The target is an N-acetyltransferase, or possibly one domain of it, from an unclassified Butyrivibrio bacterium. The binding site lies mostly on beta strands, where hydrophobic side chains sit among acidic and small polar ones, and it extends into neighbouring loops.

Target sequence: MEADLEEKKENRIFLRRATMEDAEDLLRWRNDETTRANSFTKDVIDLDSHKKWLSKKLSQSDCHLFVMMDGDEKVGNIRVDVEGDVGEISYMIAPKKRGRGYGKKIIALVEKEMPAEVKTLIGLTLKDNKVSGRCFLANGYTASDAEDALCYSKGIN

The binder is a nanobody with three binding loops, CDR1 to CDR3. It starts as: EVQLVESGGGLVQPGRSLTLSCAASGFFSIFSEVGWYRQAPGKQRELVAAIHDGKANYADSVKGRFTISRDNAKNSIYLQMNSLRPEDTALYYCAAILGLRRNVYYWGQGTQVTVSS

Modelled complex:
Amino acid sequence: MEADLEEKKENRIFLRRATMEDAEDLLRWRNDETTRANSFTKDVIDLDSHKKWLSKKLSQSDCHLFVMMDGDEKVGNIRVDVEGDVGEISYMIAPKKRGRGYGKKIIALVEKEMPAEVKTLIGLTLKDNKVSGRCFLANGYTASDAEDALCYSKGIN
Amino acid sequence: EVQLVESGGGLVQPGRSLTLSCAASGFFSIFSEVGWYRQAPGKQRELVAAIHDGKANYADSVKGRFTISRDNAKNSIYLQMNSLRPEDTALYYCAAILGLRRNVYYWGQGTQVTVSS
């Protein structure tokens, strides 16, 4: 009984494809002060611009955009932009859900969603974004030090 | 860890040739653009040659004299420099560029090329 309950809890956490119905939640997470501070681009984004951007991303075959669910709750999103055999990860955890291990989990889950032709995943962070860096390292990514960023990379196929 | 190591610099007379090499470690295939930059004393670093999507681009001052090439099997970038002039004297840097949303640069330590009689 205890093992069955623990297994059911673990199976609650999954990725689903994003839709336009997610636009306002994704925008709210993106415009959060902490999210913007940890991003390369600091601007607040307006809803119309965000909806146009999201519609384009959802139609692109070289972009995979997911929402992570914990049961019925949206807890974060992850996007992989693909060029050649390389995918670049960008992810956010809902502000009220930070500090609960979701960052490590969302990266682990997206690796399983990648098509076979994606051979390498990378993540780029500001050098002082230690929380995001630890999430990549915990998933076995290798860090390297670029001029203005840290790059985390992992071979996946 | 990604590292870029240049070699092949030296002192040469005007009109001679040199080949610069840059050995890359790590995931070389992830770099969308590679190139050579140079910096003369008291001047800003400037692009010499770059390869992006298999197409080479050159600074006007070196067109017809320099050739950039990329060898993915050897994880290497080369700069063949012919008909060297004193104004080519500089510290030459190998660069590799990464990122789909924003360019992120890796730089080597540089190799000195000095062209003088």

Residues are numbered sequentially along each chain, not by an antibody scheme. Each round alters the current lead, the best design so far. All structures and effects on binding here come from computational prediction, not laboratory measurement.

## Round 1: Leu98Val and Val104Glu

In the nanobody's CDR3, Leu98 rests against the target's Ile122 and Cys151, and Val104 against Leu124 and Ala149. Changing them to valine and glutamate, respectively, is expected to reduce affinity sharply. No reliable pose emerges. A shorter side chain and a charge beside hydrophobic residues could each hurt, but the pair cannot be separated.

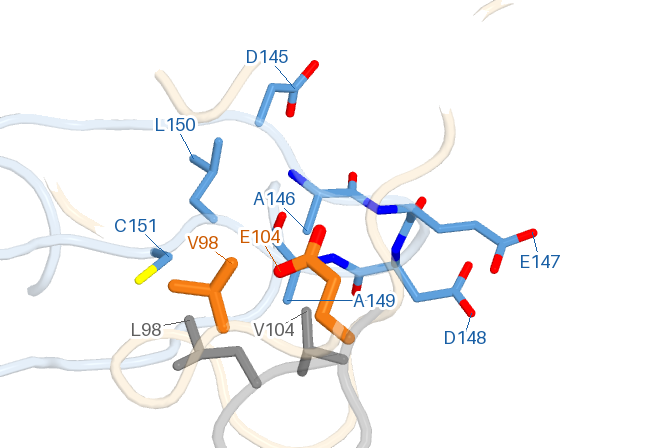
Leu98Val and Val104Glu laid onto the starting pose, with old side chains gray, new ones orange and target residues Asp145 to Cys151 blue. The close-ups each come from a single predicted structure, whose polar contacts are dashed; the discussion ignores those that don't recur across predictions.

## Round 2: Gly99Tyr and Leu100Phe

Gly99 grazes the target's Glu88 and Leu124, while Leu100 lies across Asp81, Val82, Glu83 and Glu88, hydrogen bonding to the last through the backbone. With both made aromatic, the nanobody is predicted to bind far worse. The complex is too uncertain to interpret, though crowding by either ring is plausible.

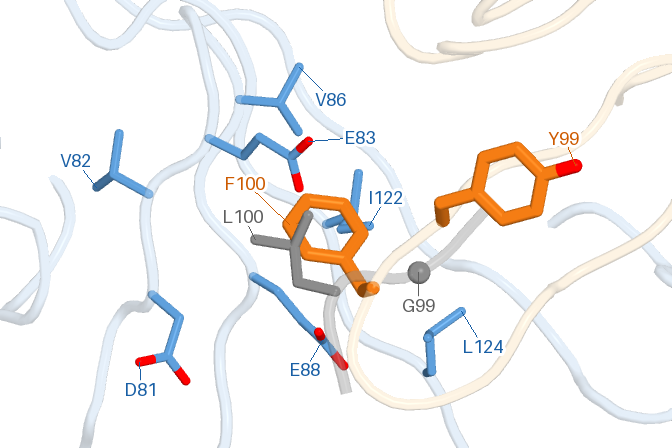
Gly99Tyr and Leu100Phe, with target residues including Asp81, Glu83, Glu88 and Leu124.

## Round 3: Val104Trp

Tryptophan replaces the valine that meets the target's Leu124 and Ala149. The predicted effect is strongly negative, and the nanobody cannot be placed with confidence. Since tryptophan is also hydrophobic, its size is the likelier problem.

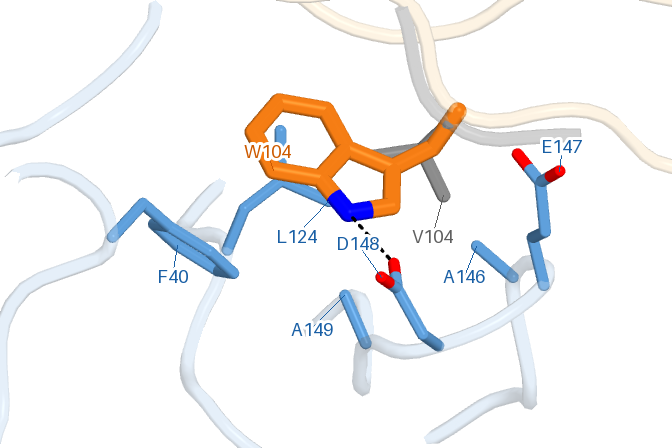
Val104Trp near the target's Phe40, Leu124 and Ala146 to Ala149.

## Round 4: Ser32Lys and Leu98Ile

Ser32 in CDR1 has no consistent partner, and Leu98 touches the target's Ile122 and Cys151. The double change is expected to enhance affinity, and it becomes the current lead.

Ile98 keeps Cys151 and trades Ile122 for Leu124, while the nanobody's Ile30 leaves the target's Val86 and picks up Ile122. Lys32 finds no steady contact. Rearranged hydrophobic packing may explain the gain, but neither change can take sole credit.

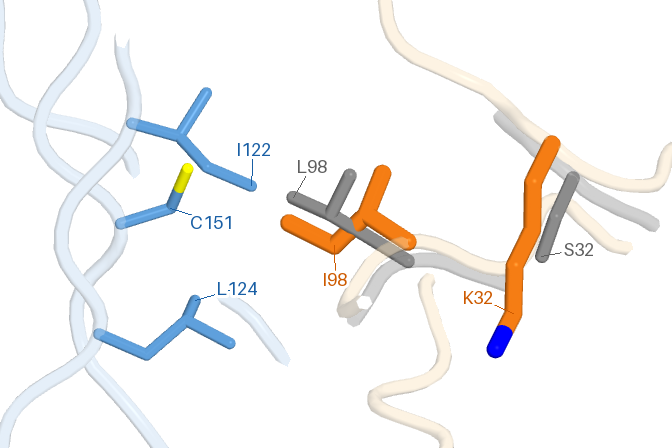
Ser32Lys and Leu98Ile, with the target's Ile122, Leu124 and Cys151.

## Round 5: Arg102Met

Arg102 in CDR3 leans on Phe40 in a target loop. Methionine leaves predicted affinity about the same, so arginine stays. The new side chain also meets Phe40, suggesting that this contact depends more on a long, flexible chain than on charge.

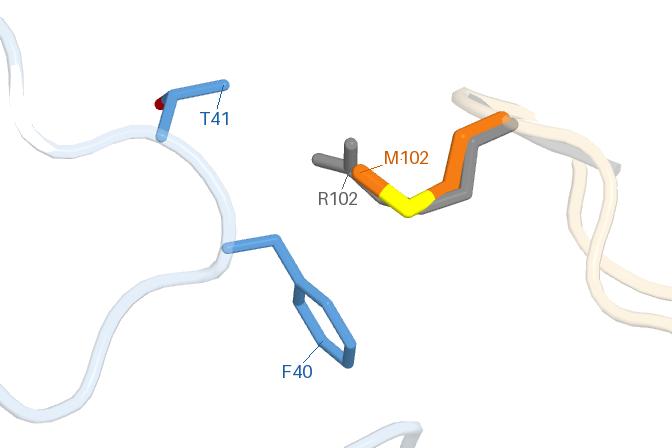
Arg102Met beside the target's Phe40 and Thr41.

## Round 6: Ser29Ile

Ser29 in CDR1 only brushes the target's Val86 and Thr120. The isoleucine variant is a much poorer predicted binder. There is no dependable pose to show why, but the loop may need a small or polar residue here.

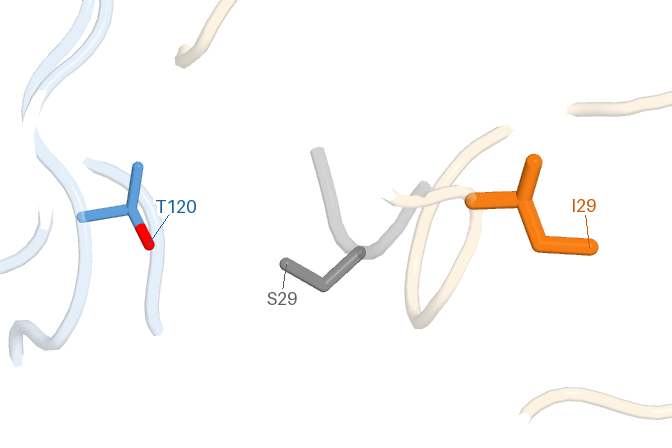
Ser29Ile laid onto the earlier design's pose, near the target's Thr120.

## Round 7: Lys32Arg

The lead's Lys32, which has no stable contact with the target, becomes arginine. This version is predicted to bind better and takes over as the current lead.

Arg32 settles against the target's Glu83, and the nanobody's Arg101 gains a hydrogen bond to Ser90. Lysine and arginine are both positive, so the advantage probably lies in the reach and broad, flat tip of arginine.

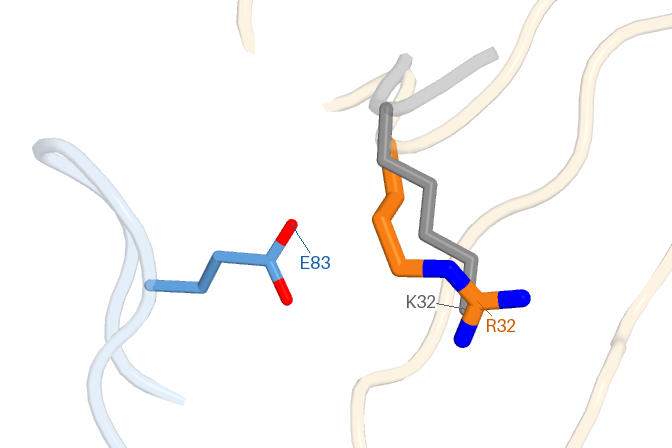
Lys32Arg with the target's Glu83.

## Round 8: Leu100Gly

Glycine removes the leucine side chain that covers the target's Asp81, Val82, Glu83 and Glu88. The result is expected to be a weaker binder. The backbone hydrogen bond to Glu88 survives, but the packing goes. Even acidic residues have carbon-rich stems, and covering them appears to be useful.

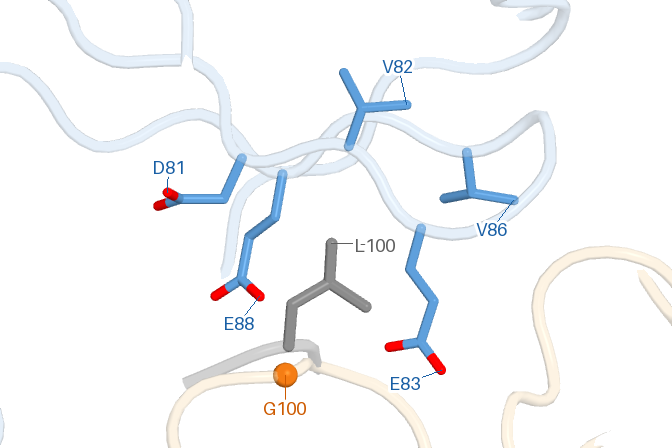
Leu100Gly opposite the target's Asp81, Val82, Glu83, Val86 and Glu88.

## Round 9: Arg32Ser

Arg32, which lies against the target's Glu83, returns to serine while Ile98 remains. The predicted effect is negative. Serine makes no lasting contact, and the nanobody also loses Ile30's contact with Ile122 and Arg101's hydrogen bond to Ser90. Position 32 may therefore help seat other binder residues as well.

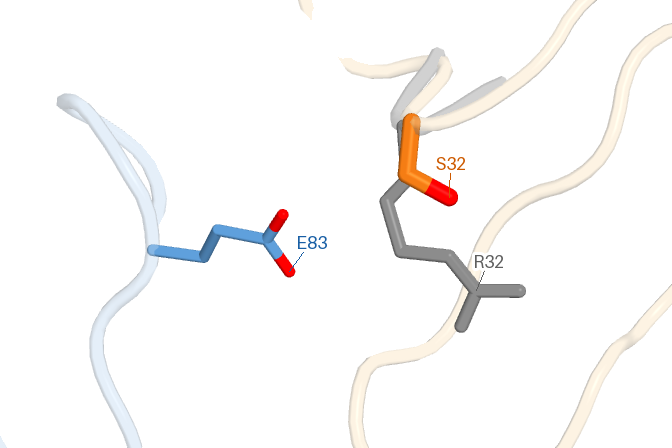
Arg32Ser with the target's Glu83.

## Round 10: Phe27Gln

Phe27 in CDR1 sits against the target's Ser153. Glutamine here gives a better predicted binder, which is carried forward as the current lead.

Gln27 hydrogen bonds to Ser153, and an amide probably suits this small polar residue better than a hydrophobic ring does. The bond from the nanobody's Arg101 to Ser90 disappears, so it seems dispensable.

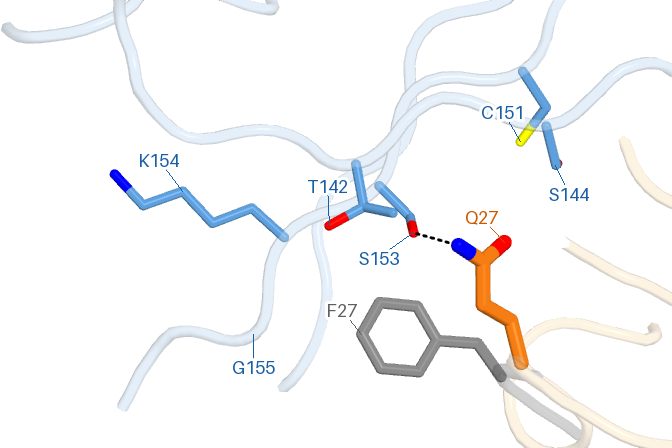
Phe27Gln, with target residues including Ser144, Cys151 and Ser153.

## Round 11: Tyr105Trp

Tyr105 in CDR3 hydrogen bonds to the target's Glu147, backbone to backbone. Tryptophan is expected to reduce affinity. That bond persists in the variant, and the contacts do not explain the decline.

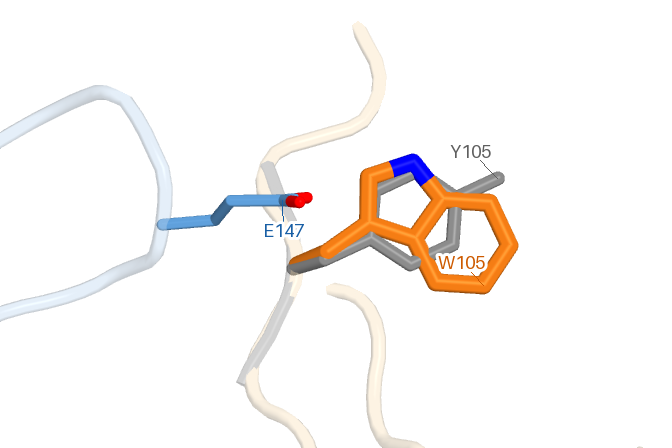
Tyr105Trp beside the target's Glu147.

## Round 12: Gly99Tyr

Gly99, now lightly touching the target's Glu88, Ile122 and Leu124, becomes tyrosine with no accompanying change. The variant is predicted to bind much worse.

Tyr99 only skims Glu83. Elsewhere in the nanobody, Ile30 loses Ile122, Ile98 loses Leu124 and His52 loses a hydrogen bond to Glu83. Tyr105 gains packing against Glu147, but the binder's Glu1 approaches the like-charged Asp145. The ring seems to displace the nanobody for lack of room.

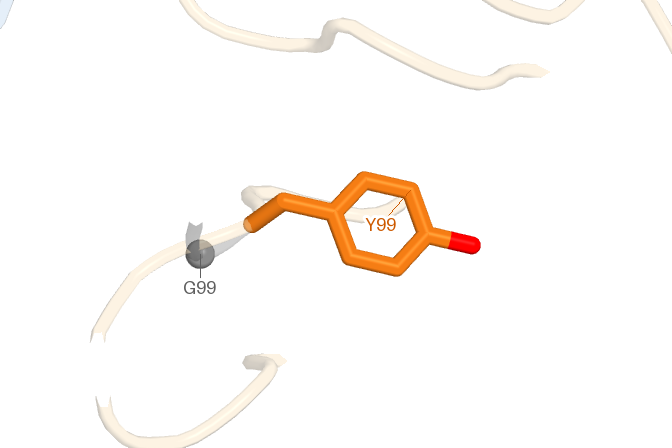
Gly99Tyr, with the old binder laid onto the new pose and no target residue near enough to draw.

## Round 13: Gly99Pro

The same glycine, close to the target's Glu88, Ile122 and Leu124, becomes proline. A far weaker binder is expected, and no trustworthy pose is found. Proline is much smaller than tyrosine but restricts the backbone, so glycine may supply flexibility as well as clearance.

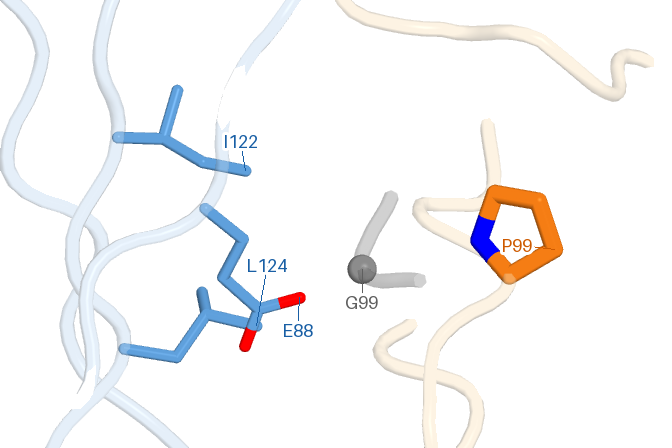
Gly99Pro laid onto the earlier design's pose, near the target's Glu88, Ile122 and Leu124.

## Round 14: Ile98Trp and Tyr106Val

Ile98 contacts the target's Leu124 and Cys151. Tyr106, also in CDR3, lies along Ser144, Asp145 and Ala146 and hydrogen bonds to Ser144. Enlarging the first and shrinking the second has a large negative predicted effect, leaving the binding geometry unresolved. Crowding at 98, lost contacts at 106 or both could be responsible.

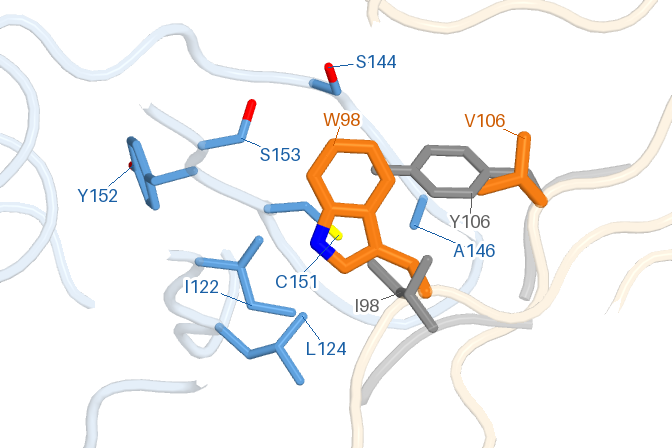
Ile98Trp and Tyr106Val, with target residues including Leu124, Ser144, Ala146 and Cys151.

## Round 15: Ile30Phe and Tyr106His

Phenylalanine replaces Ile30 against the target's Thr120 and Ile122, and histidine replaces Tyr106 along Ser144 to Ala146. Together they make a far poorer predicted binder with no convincing placement. Phenylalanine may be too bulky or histidine too short, but their shares are unknown.

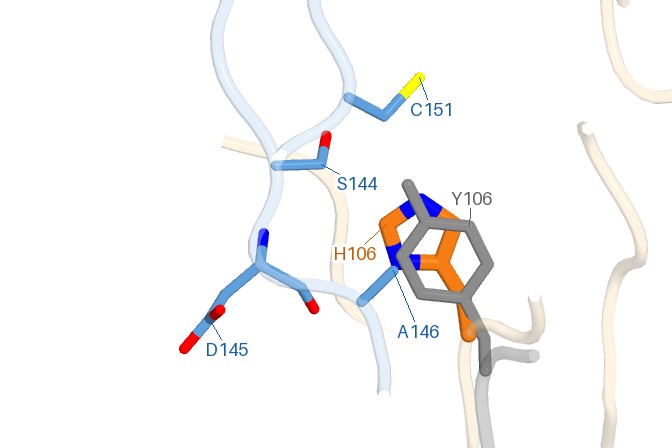
Tyr106His with the target's Ser144, Asp145, Ala146 and Cys151.

## Round 16: Val104Leu

Val104, nestled against the target's Leu124 and Ala149, grows by one carbon. This is expected to reduce affinity greatly.

Leu104 keeps Leu124 but loses Ala149. The nanobody's Ile30, Ile98 and Tyr106 lose their packing against Thr120, Leu124 and Ser144, respectively. A new salt bridge from Arg102 to the target's Asp148 and added contact from Tyr105 to Glu147 do not compensate. As with tryptophan, the likely cause is a space closely fitted to valine.

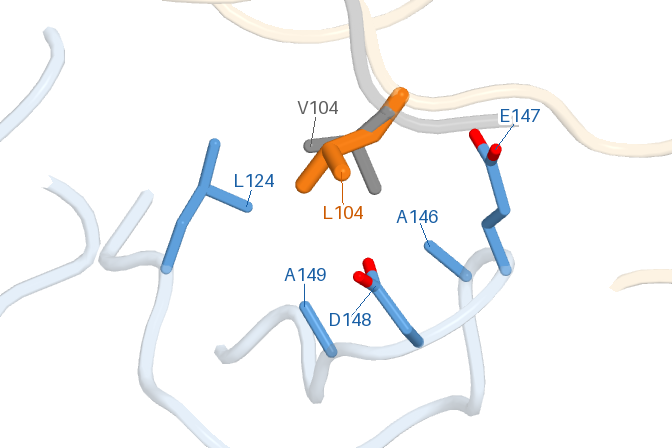
Val104Leu beside the target's Leu124 and Ala146 to Ala149.

## Round 17: Tyr106Ala

Alanine takes the place of the tyrosine that covers the target's Ser144 to Ala146 and hydrogen bonds to Ser144. The nanobody is predicted to bind far worse, with no well-defined pose. This single change points to the tyrosine side chain as an anchor, consistent with rounds 14 and 15, though it does not separate ring from hydroxyl.

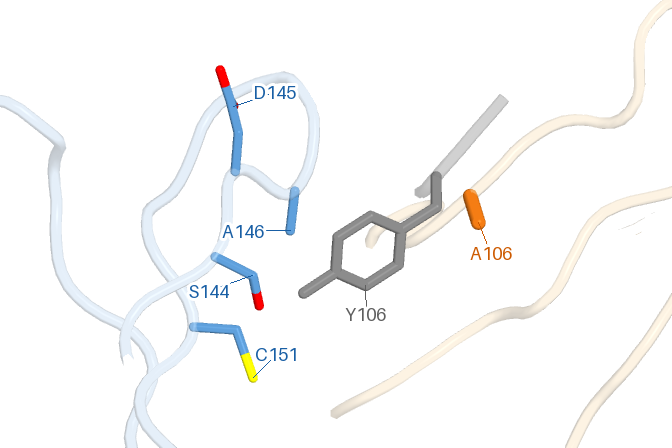
Tyr106Ala with the target's Ser144, Asp145, Ala146 and Cys151.

## Round 18: Leu100Trp

Leu100, spanning the target's Asp81, Val82, Glu83 and Glu88, becomes tryptophan. This is expected to give a weaker binder.

Trp100 exchanges Val82 for Val86 and keeps the other contacts, including the backbone bond. However, the nanobody's Arg101 loses packing against Glu88, as does Tyr106 against Ser144. The ring seems to fit at the expense of other residues, and given glycine's result, a medium size looks best.

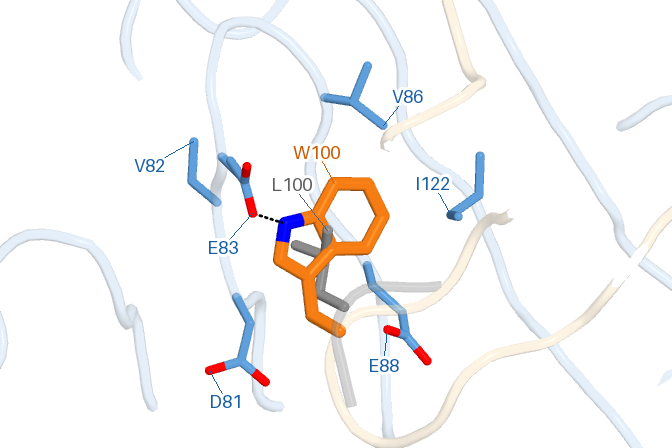
Leu100Trp, with target residues including Asp81, Val82, Glu83, Val86 and Glu88.

## What this target wants

The best design combines Phe27Gln, Ser32Arg and Leu98Ile. It is predicted to bind far better than the start, with moderate confidence in the modelled interface.

Its sequence is: EVQLVESGGGLVQPGRSLTLSCAASGQFSIFREVGWYRQAPGKQRELVAAIHDGKANYADSVKGRFTISRDNAKNSIYLQMNSLRPEDTALYYCAAIIGLRRNVYYWGQGTQVTVSS

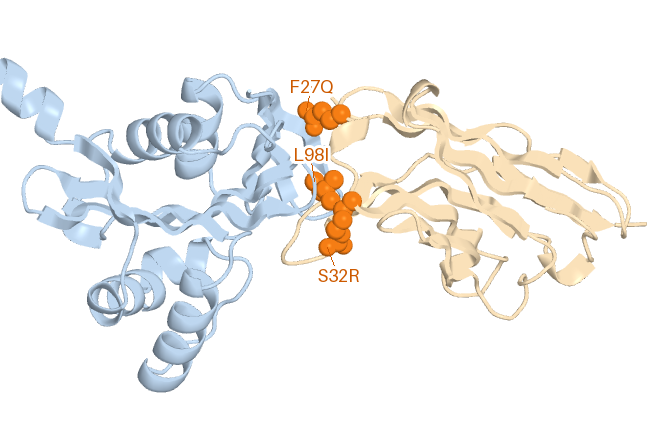
The whole final complex, with the target pale blue, the binder pale orange and the side chains from Phe27Gln, Ser32Arg and Leu98Ile as orange spheres.

The predictions favor compact hydrophobic side chains over the target's Ile122, Leu124, Ala149 and Cys151, supplied by the binder's Ile30, Ile98 and Val104. They also favor glycine at binder position 99, leucine at 100 and tyrosine at 106, the last lying along the target's Ser144 to Ala146. Nearby, the binder's Tyr105 backbone and Trp107 hydrogen bond to Glu147.

Around this core, polar partners are preferred: glutamine at 27 for the target's Ser153 and arginine at 32 for Glu83. The binder's His52 also bonds to Glu83, and Arg101 forms salt bridges with Asp81 and Glu88 despite the target's nearby Arg79, though neither binder position is varied here. Against the target's Phe40, position 102 accepts arginine or methionine.

The predictions argue against adding bulk at binder positions 29, 99 and 104, stiffening 99, trimming 100 or 106, and placing tryptophan at 100 or 105. On this surface, they reward a close fit over a larger side chain.